# Nanobody design against 4-hydroxy-4-methyl-2-oxoglutarate aldolase

The target is the enzyme 4-hydroxy-4-methyl-2-oxoglutarate aldolase. Its site consists mostly of loops, mixing hydrophobic side chains, charges and exposed backbone.

Target: MTYPCLSKSTCDLYDQFLDEARVPSPIFRDFGGKRRFGGTVATVKCFEDNSRIKEQVATDGTGKVLVVDAGGSLRCAVLGDLVAGEAAKNGWEGIIVLGGVRDSAALAEIDIGIKALGTNPRKSVRRGEGSVALRIDIAGASVEDGDVVVCDEDGIIVLTEAQAKA

Starting nanobody: QVQLVESGGGSAQPGGSLRLSCAVSGSFSQLILLGWFRQAPGKQRELVARIIVPDDVKNYADSVKGRFTISRDNGWNTVYLQSNSLKPEDSAVYYCNVVGTPLGRPQPADYWGQGTQVTVSS

Folding the sequences together gives this model.
Amino acid sequence: MTYPCLSKSTCDLYDQFLDEARVPSPIFRDFGGKRRFGGTVATVKCFEDNSRIKEQVATDGTGKVLVVDAGGSLRCAVLGDLVAGEAAKNGWEGIIVLGGVRDSAALAEIDIGIKALGTNPRKSVRRGEGSVALRIDIAGASVEDGDVVVCDEDGIIVLTEAQAKA
Amino acid sequence: QVQLVESGGGSAQPGGSLRLSCAVSGSFSQLILLGWFRQAPGKQRELVARIIVPDDVKNYADSVKGRFTISRDNGWNTVYLQSNSLKPEDSAVYYCNVVGTPLGRPQPADYWGQGTQVTVSS
């Protein structure tokens, strides 16, 4: 599904919706091969365990962005080059991680958008913990399945589906 | 050198209150997140409350909304958790957490205190 908002910059979308747009605090860095990306949101909530991330990226991600509340932890990475590569292969437009990533040089070569707080070479565990499809908060913005997110060099805008169609 | 030292834990009756403090030593070129997590025996560590530093925005776990308040001093040297209307389910080790970039370092990292026990009688 294609939304009019996906052809606009985050700044233009803010000008359109003003305070009705949700704008996460500017704490993310870009790591992927794309800096401009957007799509329909699918959420994950986890803490130092990437099981749900790995499962989600293995599904058809066409037109979607995975938005992950990983608790803000930088003790380990929940995303590396293999999982991000699988996401790109399966059509995911991007992954936003409130947490850490690894393999940053390799991530920069993958055709996917990635925003995260920082890096750690240590891997997370994979013990089947975490949840999908919950309403989450990423840096002060509430986000849930069916929202539309737009990302670029200036940050992140989160819109409802109704706003994304306007 | 970054160190986080929690204090203010202890025992409380149901309906009681505790004020947790976390002394943050060290200097940061960028502070990103300040907060409190907790962990009960056999459970995963979970977020209780945090401050998103650039915008000074507070987040709370649903289980503590309306009962707990996170705050900090003007210099970001101390983070507080005012824990009111305590329940037995609040019993856990509470950990202070900072995500940020210390002065002279190139990348952000996270830092944790040793934890302080909170026990609410059943």

All structures and outcomes here are computed predictions, not measurements. Numbering is sequential along each chain, without an antibody scheme. Each round makes replacements in the nanobody and compares the result with the reference, the best design so far.

## Round 1

Q: Do threonine in place of Ile32 and leucine in place of Arg50 sacrifice binding strength?

A: Yes, predicted strength falls sharply, and no reliable pose emerges. In the reference, Ile32 (CDR1) rests against target Ile27, while Arg50 (CDR2) forms a salt bridge with target Asp69 and a hydrogen bond to Gly71's backbone. Threonine is less hydrophobic and leucine can make neither bond, so either may be responsible.

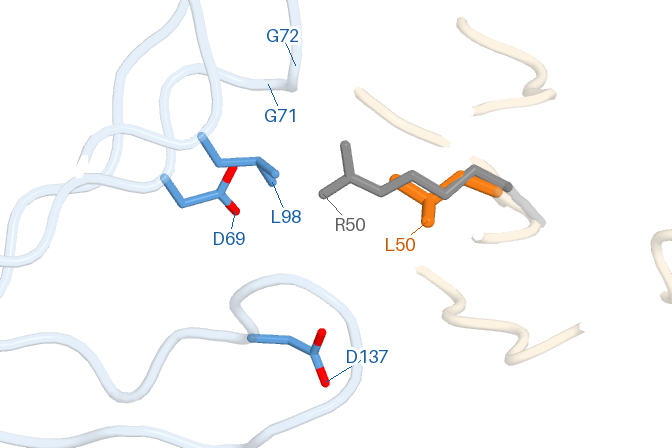
Leucine (orange) in place of Arg50 (gray), overlaid on the earlier pose, with target Asp69 and Gly71 in blue. Dashes in these pictures mark polar contacts in a single prediction; the description keeps to bonds found in a majority of the models.

## Round 2

Q: Do valine in place of Arg50 and phenylalanine in place of Ala109 strengthen, weaken or preserve binding?

A: They weaken it greatly, by this estimate, leaving the pose uncertain. Arginine's polar bonds again become impossible, but CDR3's Ala109, which only grazes target Leu74, also grows much larger.

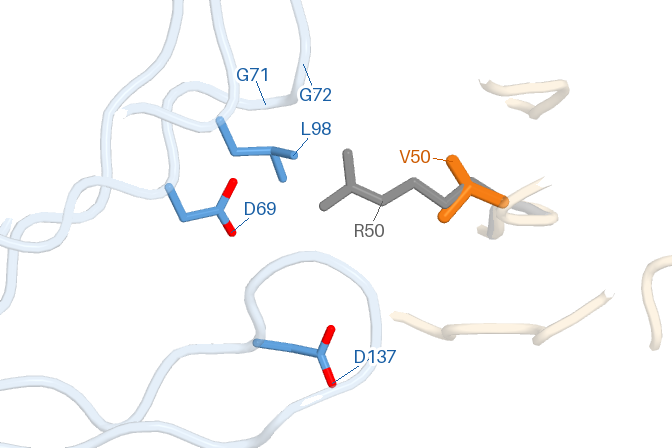
Valine in place of Arg50, overlaid on the earlier pose near target Asp69 and Gly71.

## Round 3

Q: Should I worry about tyrosine in place of Leu33 and lysine in place of Asn59?

A: Yes, binding is predicted to worsen greatly, with no dependable pose. Leu33 (CDR1) lightly touches target Ile27, Gly72 and Leu117, where a ring may not fit. Asn59's hydrogen bond from CDR2 to target Asp137 could also matter.

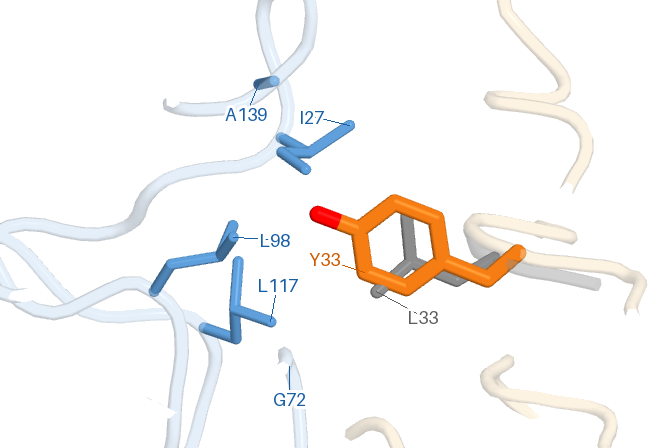
Tyrosine in place of Leu33, near target Ile27, Gly72 and Leu117.

## Round 4

Q: Do valine in place of Pro54 and serine in place of Pro106 reduce affinity?

A: No, predicted affinity increases, and this becomes the reference. In CDR2, Pro54 lay against target Ile27, whereas valine meets Pro26; binder Ile52 takes over from Asp55 in packing against target Ser25. Position 106 (CDR3) has no lasting contact either way. Removing either proline might let a loop settle better.

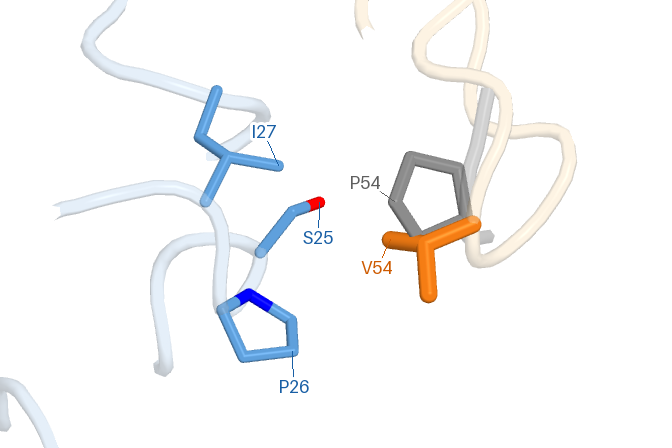
Valine in place of Pro54, beside target Ser25, Pro26 and Ile27.

## Round 5

Q: Briefly: arginine in place of Val99, and binding?

A: It impairs predicted binding severely, and no credible pose remains. Val99 (CDR3) sits against target Leu74, a hydrophobic contact that probably cannot accommodate a long, charged side chain.

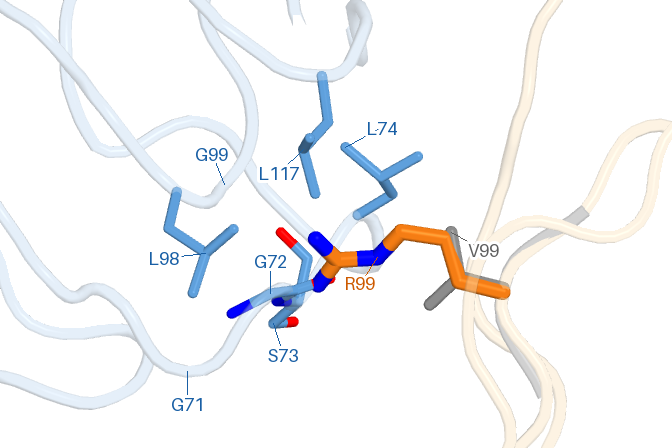
Arginine in place of Val99, overlaid on the earlier pose near target Gly72 and Leu74.

## Round 6

Q: Gain, loss or no change from serine in place of Asn59 and phenylalanine in place of Arg105?

A: A predicted gain, so both join the reference. Asn59 had by now lost steady contact with the target, and serine only brushes its Asp137. Neither residue at 105 (CDR3) holds a contact, so the interface offers little explanation.

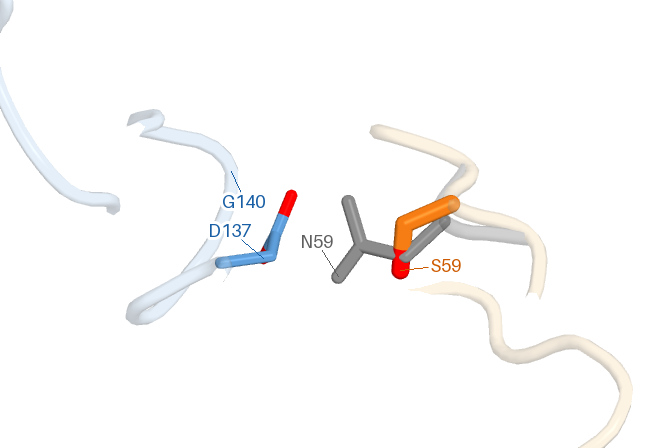
Serine in place of Asn59, near target Asp137 and Gly140.

## Round 7

Q: Does serine in place of Asp110 sacrifice binding strength?

A: No, predicted strength improves, and the reference adopts it. Asp110 (CDR3) packed against target Leu74 and Arg75 and hydrogen-bonded to both backbones, but lay near the target's negative Glu48. Serine keeps only the Leu74 interactions. Relief from charge repulsion plausibly outweighs losing Arg75.

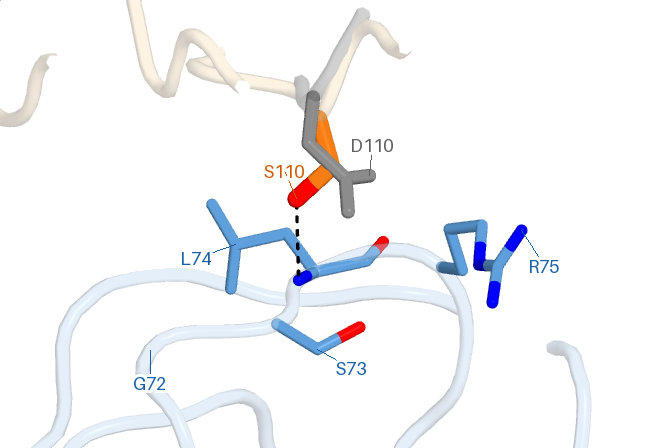
Serine in place of Asp110, beside target Leu74 and Arg75.

## Round 8

Q: Do threonine in place of Ile52 and arginine in place of Ser110 strengthen, weaken or preserve binding?

A: They weaken it greatly, by this estimate, with no trustworthy pose. Threonine offers less hydrophobic surface where Ile52 meets target Ser25 and Ala139. Arginine puts bulk and positive charge near target Arg75. Either could be costly.

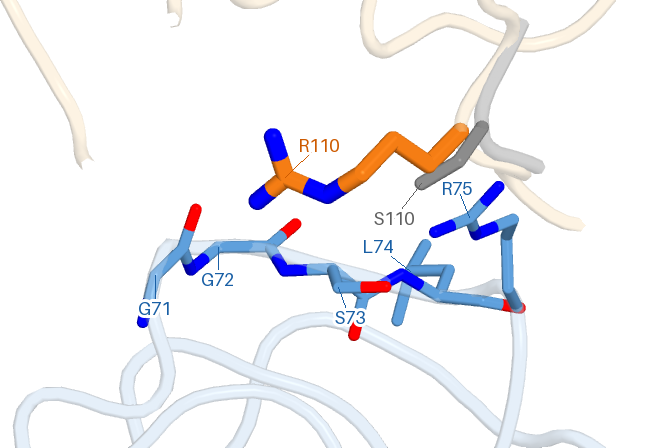
Arginine in place of Ser110, overlaid on the earlier pose near target Leu74 and Arg75.

## Round 9

Q: Should I worry about methionine in place of Ile52 and threonine in place of Val99?

A: No, predicted binding stays about level, and the reference stands. Methionine, also hydrophobic, retains the contacts with target Ser25 and Ala139, and binder Asp55 again packs against Ser25. Threonine still meets target Leu74 and adds a hydrogen bond to Gly72's backbone.

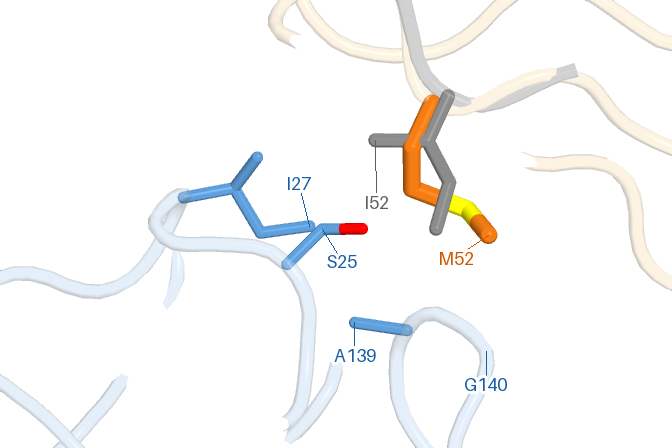
Methionine in place of Ile52, near target Ser25 and Ala139.

## Round 10

Q: Does threonine in place of Val99, on its own, reduce affinity?

A: No, predicted affinity is steady; the reference keeps valine. The similarly shaped threonine preserves packing against target Leu74, and its bond to Gly72 may only repay the cost of burying a hydroxyl. This suggests Met52 was also roughly neutral.

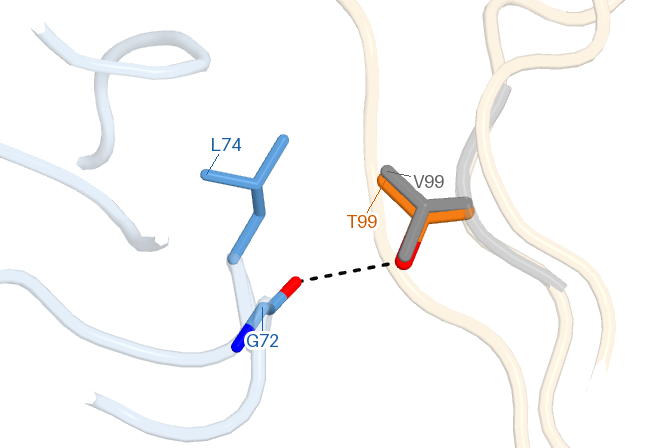
Threonine in place of Val99, beside target Gly72 and Leu74.

## Round 11

Q: Briefly: leucine in place of Val57 with proline in place of Ser59, and binding?

A: Little predicted effect, so neither is kept. Leucine, like valine, only skims target Ser25 and Gly140 from CDR2. Proline makes fuller contact with target Asp137, without evident benefit.

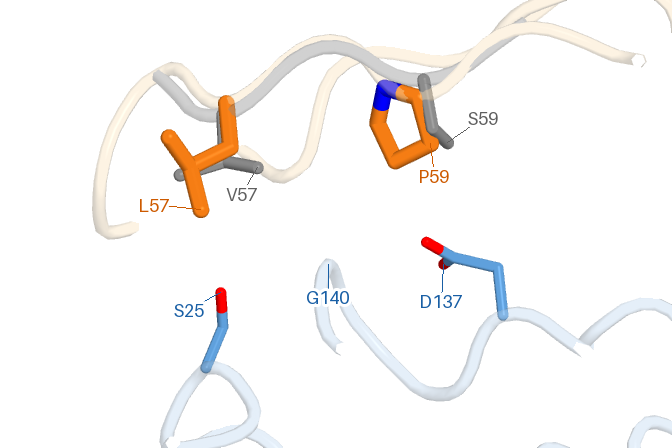
Leucine in place of Val57 and proline in place of Ser59, near target Ser25, Asp137 and Gly140.

## Round 12

Q: Gain, loss or no change from alanine in place of Val54 and glutamine in place of Asp55?

A: A large predicted loss, with the pose unresolved. Alanine may be too short to reach target Pro26, and glutamine may not reproduce Asp55's hydrogen bond to target Ser25. Their effects cannot be separated.

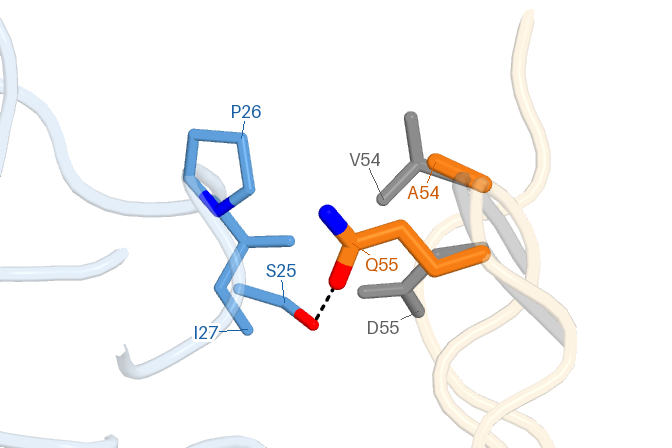
Alanine in place of Val54 and glutamine in place of Asp55, near target Ser25 and Pro26.

## Round 13

Q: Do arginine in place of Pro108 and isoleucine in place of Ser110 sacrifice binding strength?

A: Yes, predicted strength drops steeply, and no convincing pose appears. Both original CDR3 residues nestle against target Leu74. Larger side chains may crowd it, and isoleucine lacks serine's hydroxyl.

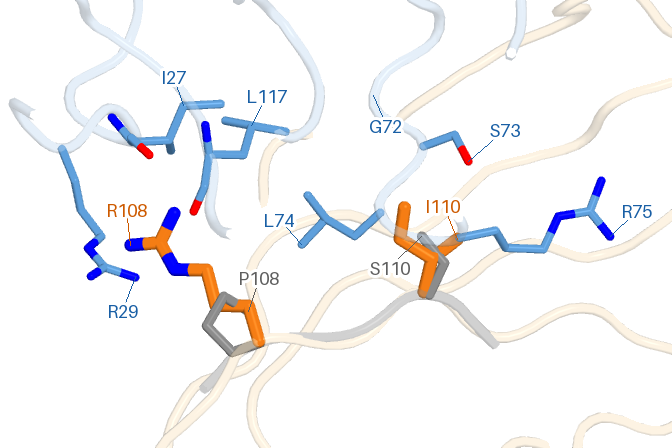
Arginine in place of Pro108 and isoleucine in place of Ser110, overlaid on the earlier pose around target Leu74.

## Round 14

Q: Do glutamate in place of Val57 and valine in place of Pro108 strengthen, weaken or preserve binding?

A: They weaken it greatly, by this estimate. Val108 still touches target Leu74, but binder Val99 no longer does, so proline may have held CDR3 in shape. Glutamate stays in marginal contact with target Ser25 and Gly140, though its charge could contribute.

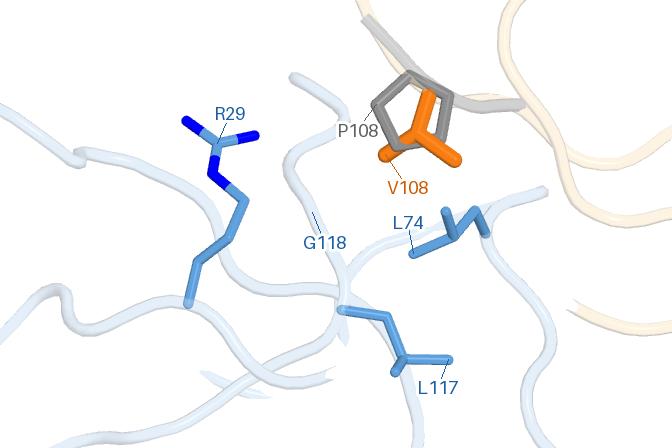
Valine in place of Pro108, near target Leu74 and Leu117.

## Round 15

Q: Should I worry about lysine in place of Arg50 and glycine in place of Ser110?

A: Yes, binding is predicted to worsen greatly. Lysine trades the hydrogen bond to target Gly71 for a salt bridge with Asp137, and glycine scarcely reaches target Leu74. Binder Trp112 loses target Arg75, while binder Ile52 gains target Ile27.

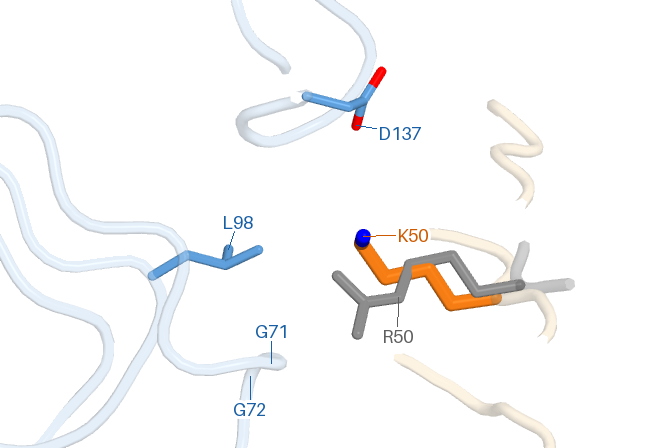
Lysine in place of Arg50, near target Gly71 and Asp137.

## Round 16

Q: Does glycine in place of Ser110, on its own, reduce affinity?

A: Yes, predicted affinity decreases, probably because the packing and backbone hydrogen bond with target Leu74 are lost. The drop is smaller than in round 15, suggesting that Lys50 did additional harm despite its salt bridge.

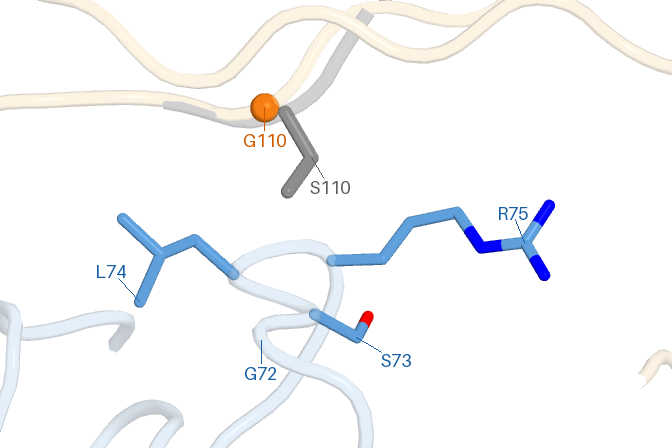
Glycine in place of Ser110, beside target Leu74 and Arg75.

## Round 17

Q: Briefly: asparagine in place of Val57 with arginine in place of Ser59, and binding?

A: Little predicted effect; the reference stays. Asparagine remains at the fringe of target Ser25 and Gly140. Arginine forms a salt bridge with target Asp137 and leans on Gly140, perhaps too close to solvent to help.

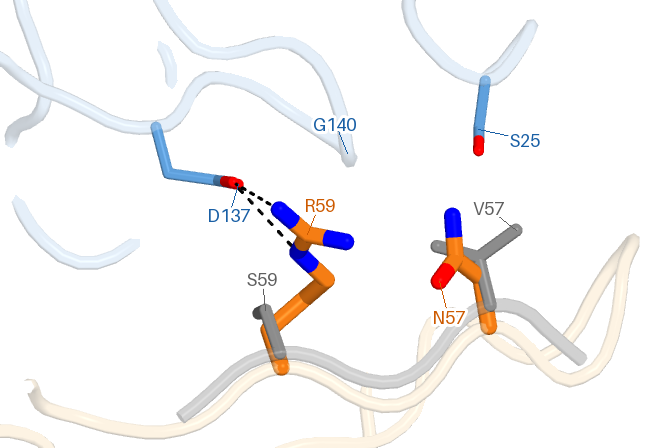
Asparagine in place of Val57 and arginine in place of Ser59, near target Ser25, Asp137 and Gly140.

## What this target wants

The best design comes from round 7 and is predicted to bind far better than the start, with a confidently modelled interface. It carries the replacements Val54, Ser59, Phe105, Ser106 and Ser110.

Final nanobody: QVQLVESGGGSAQPGGSLRLSCAVSGSFSQLILLGWFRQAPGKQRELVARIIVVDDVKSYADSVKGRFTISRDNGWNTVYLQSNSLKPEDSAVYYCNVVGTPLGFSQPASYWGQGTQVTVSS

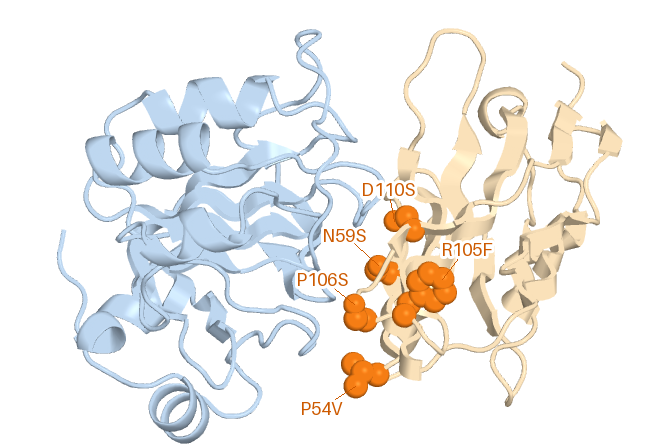
The final complex, target pale blue and nanobody pale orange, with changed side chains as orange spheres.

The predictions favor compact CDR3 residues around target Leu74: valine or threonine at 99, proline at 108, and a small, neutral hydrogen-bonding serine at 110. They disfavor arginine at 99 and aspartate or glycine at 110.

They also favor keeping binder Arg50 for target Gly71's backbone, and isoleucine or methionine at 52 for target Ser25 and Ala139. Binder Ile32, Val54 and Asp55 cover the target's Ser25 to Ile27 loop, though these preferences rest on paired replacements. Framework Phe37, Arg45 and Trp112 pack against target Phe47 but were never varied.

Binder positions 57 and 59 appear more tolerant, and added contacts with target Asp137 bring no predicted gain. Avoid trading the close fit around target Leu74 and Gly71 for extra bulk or a new salt bridge.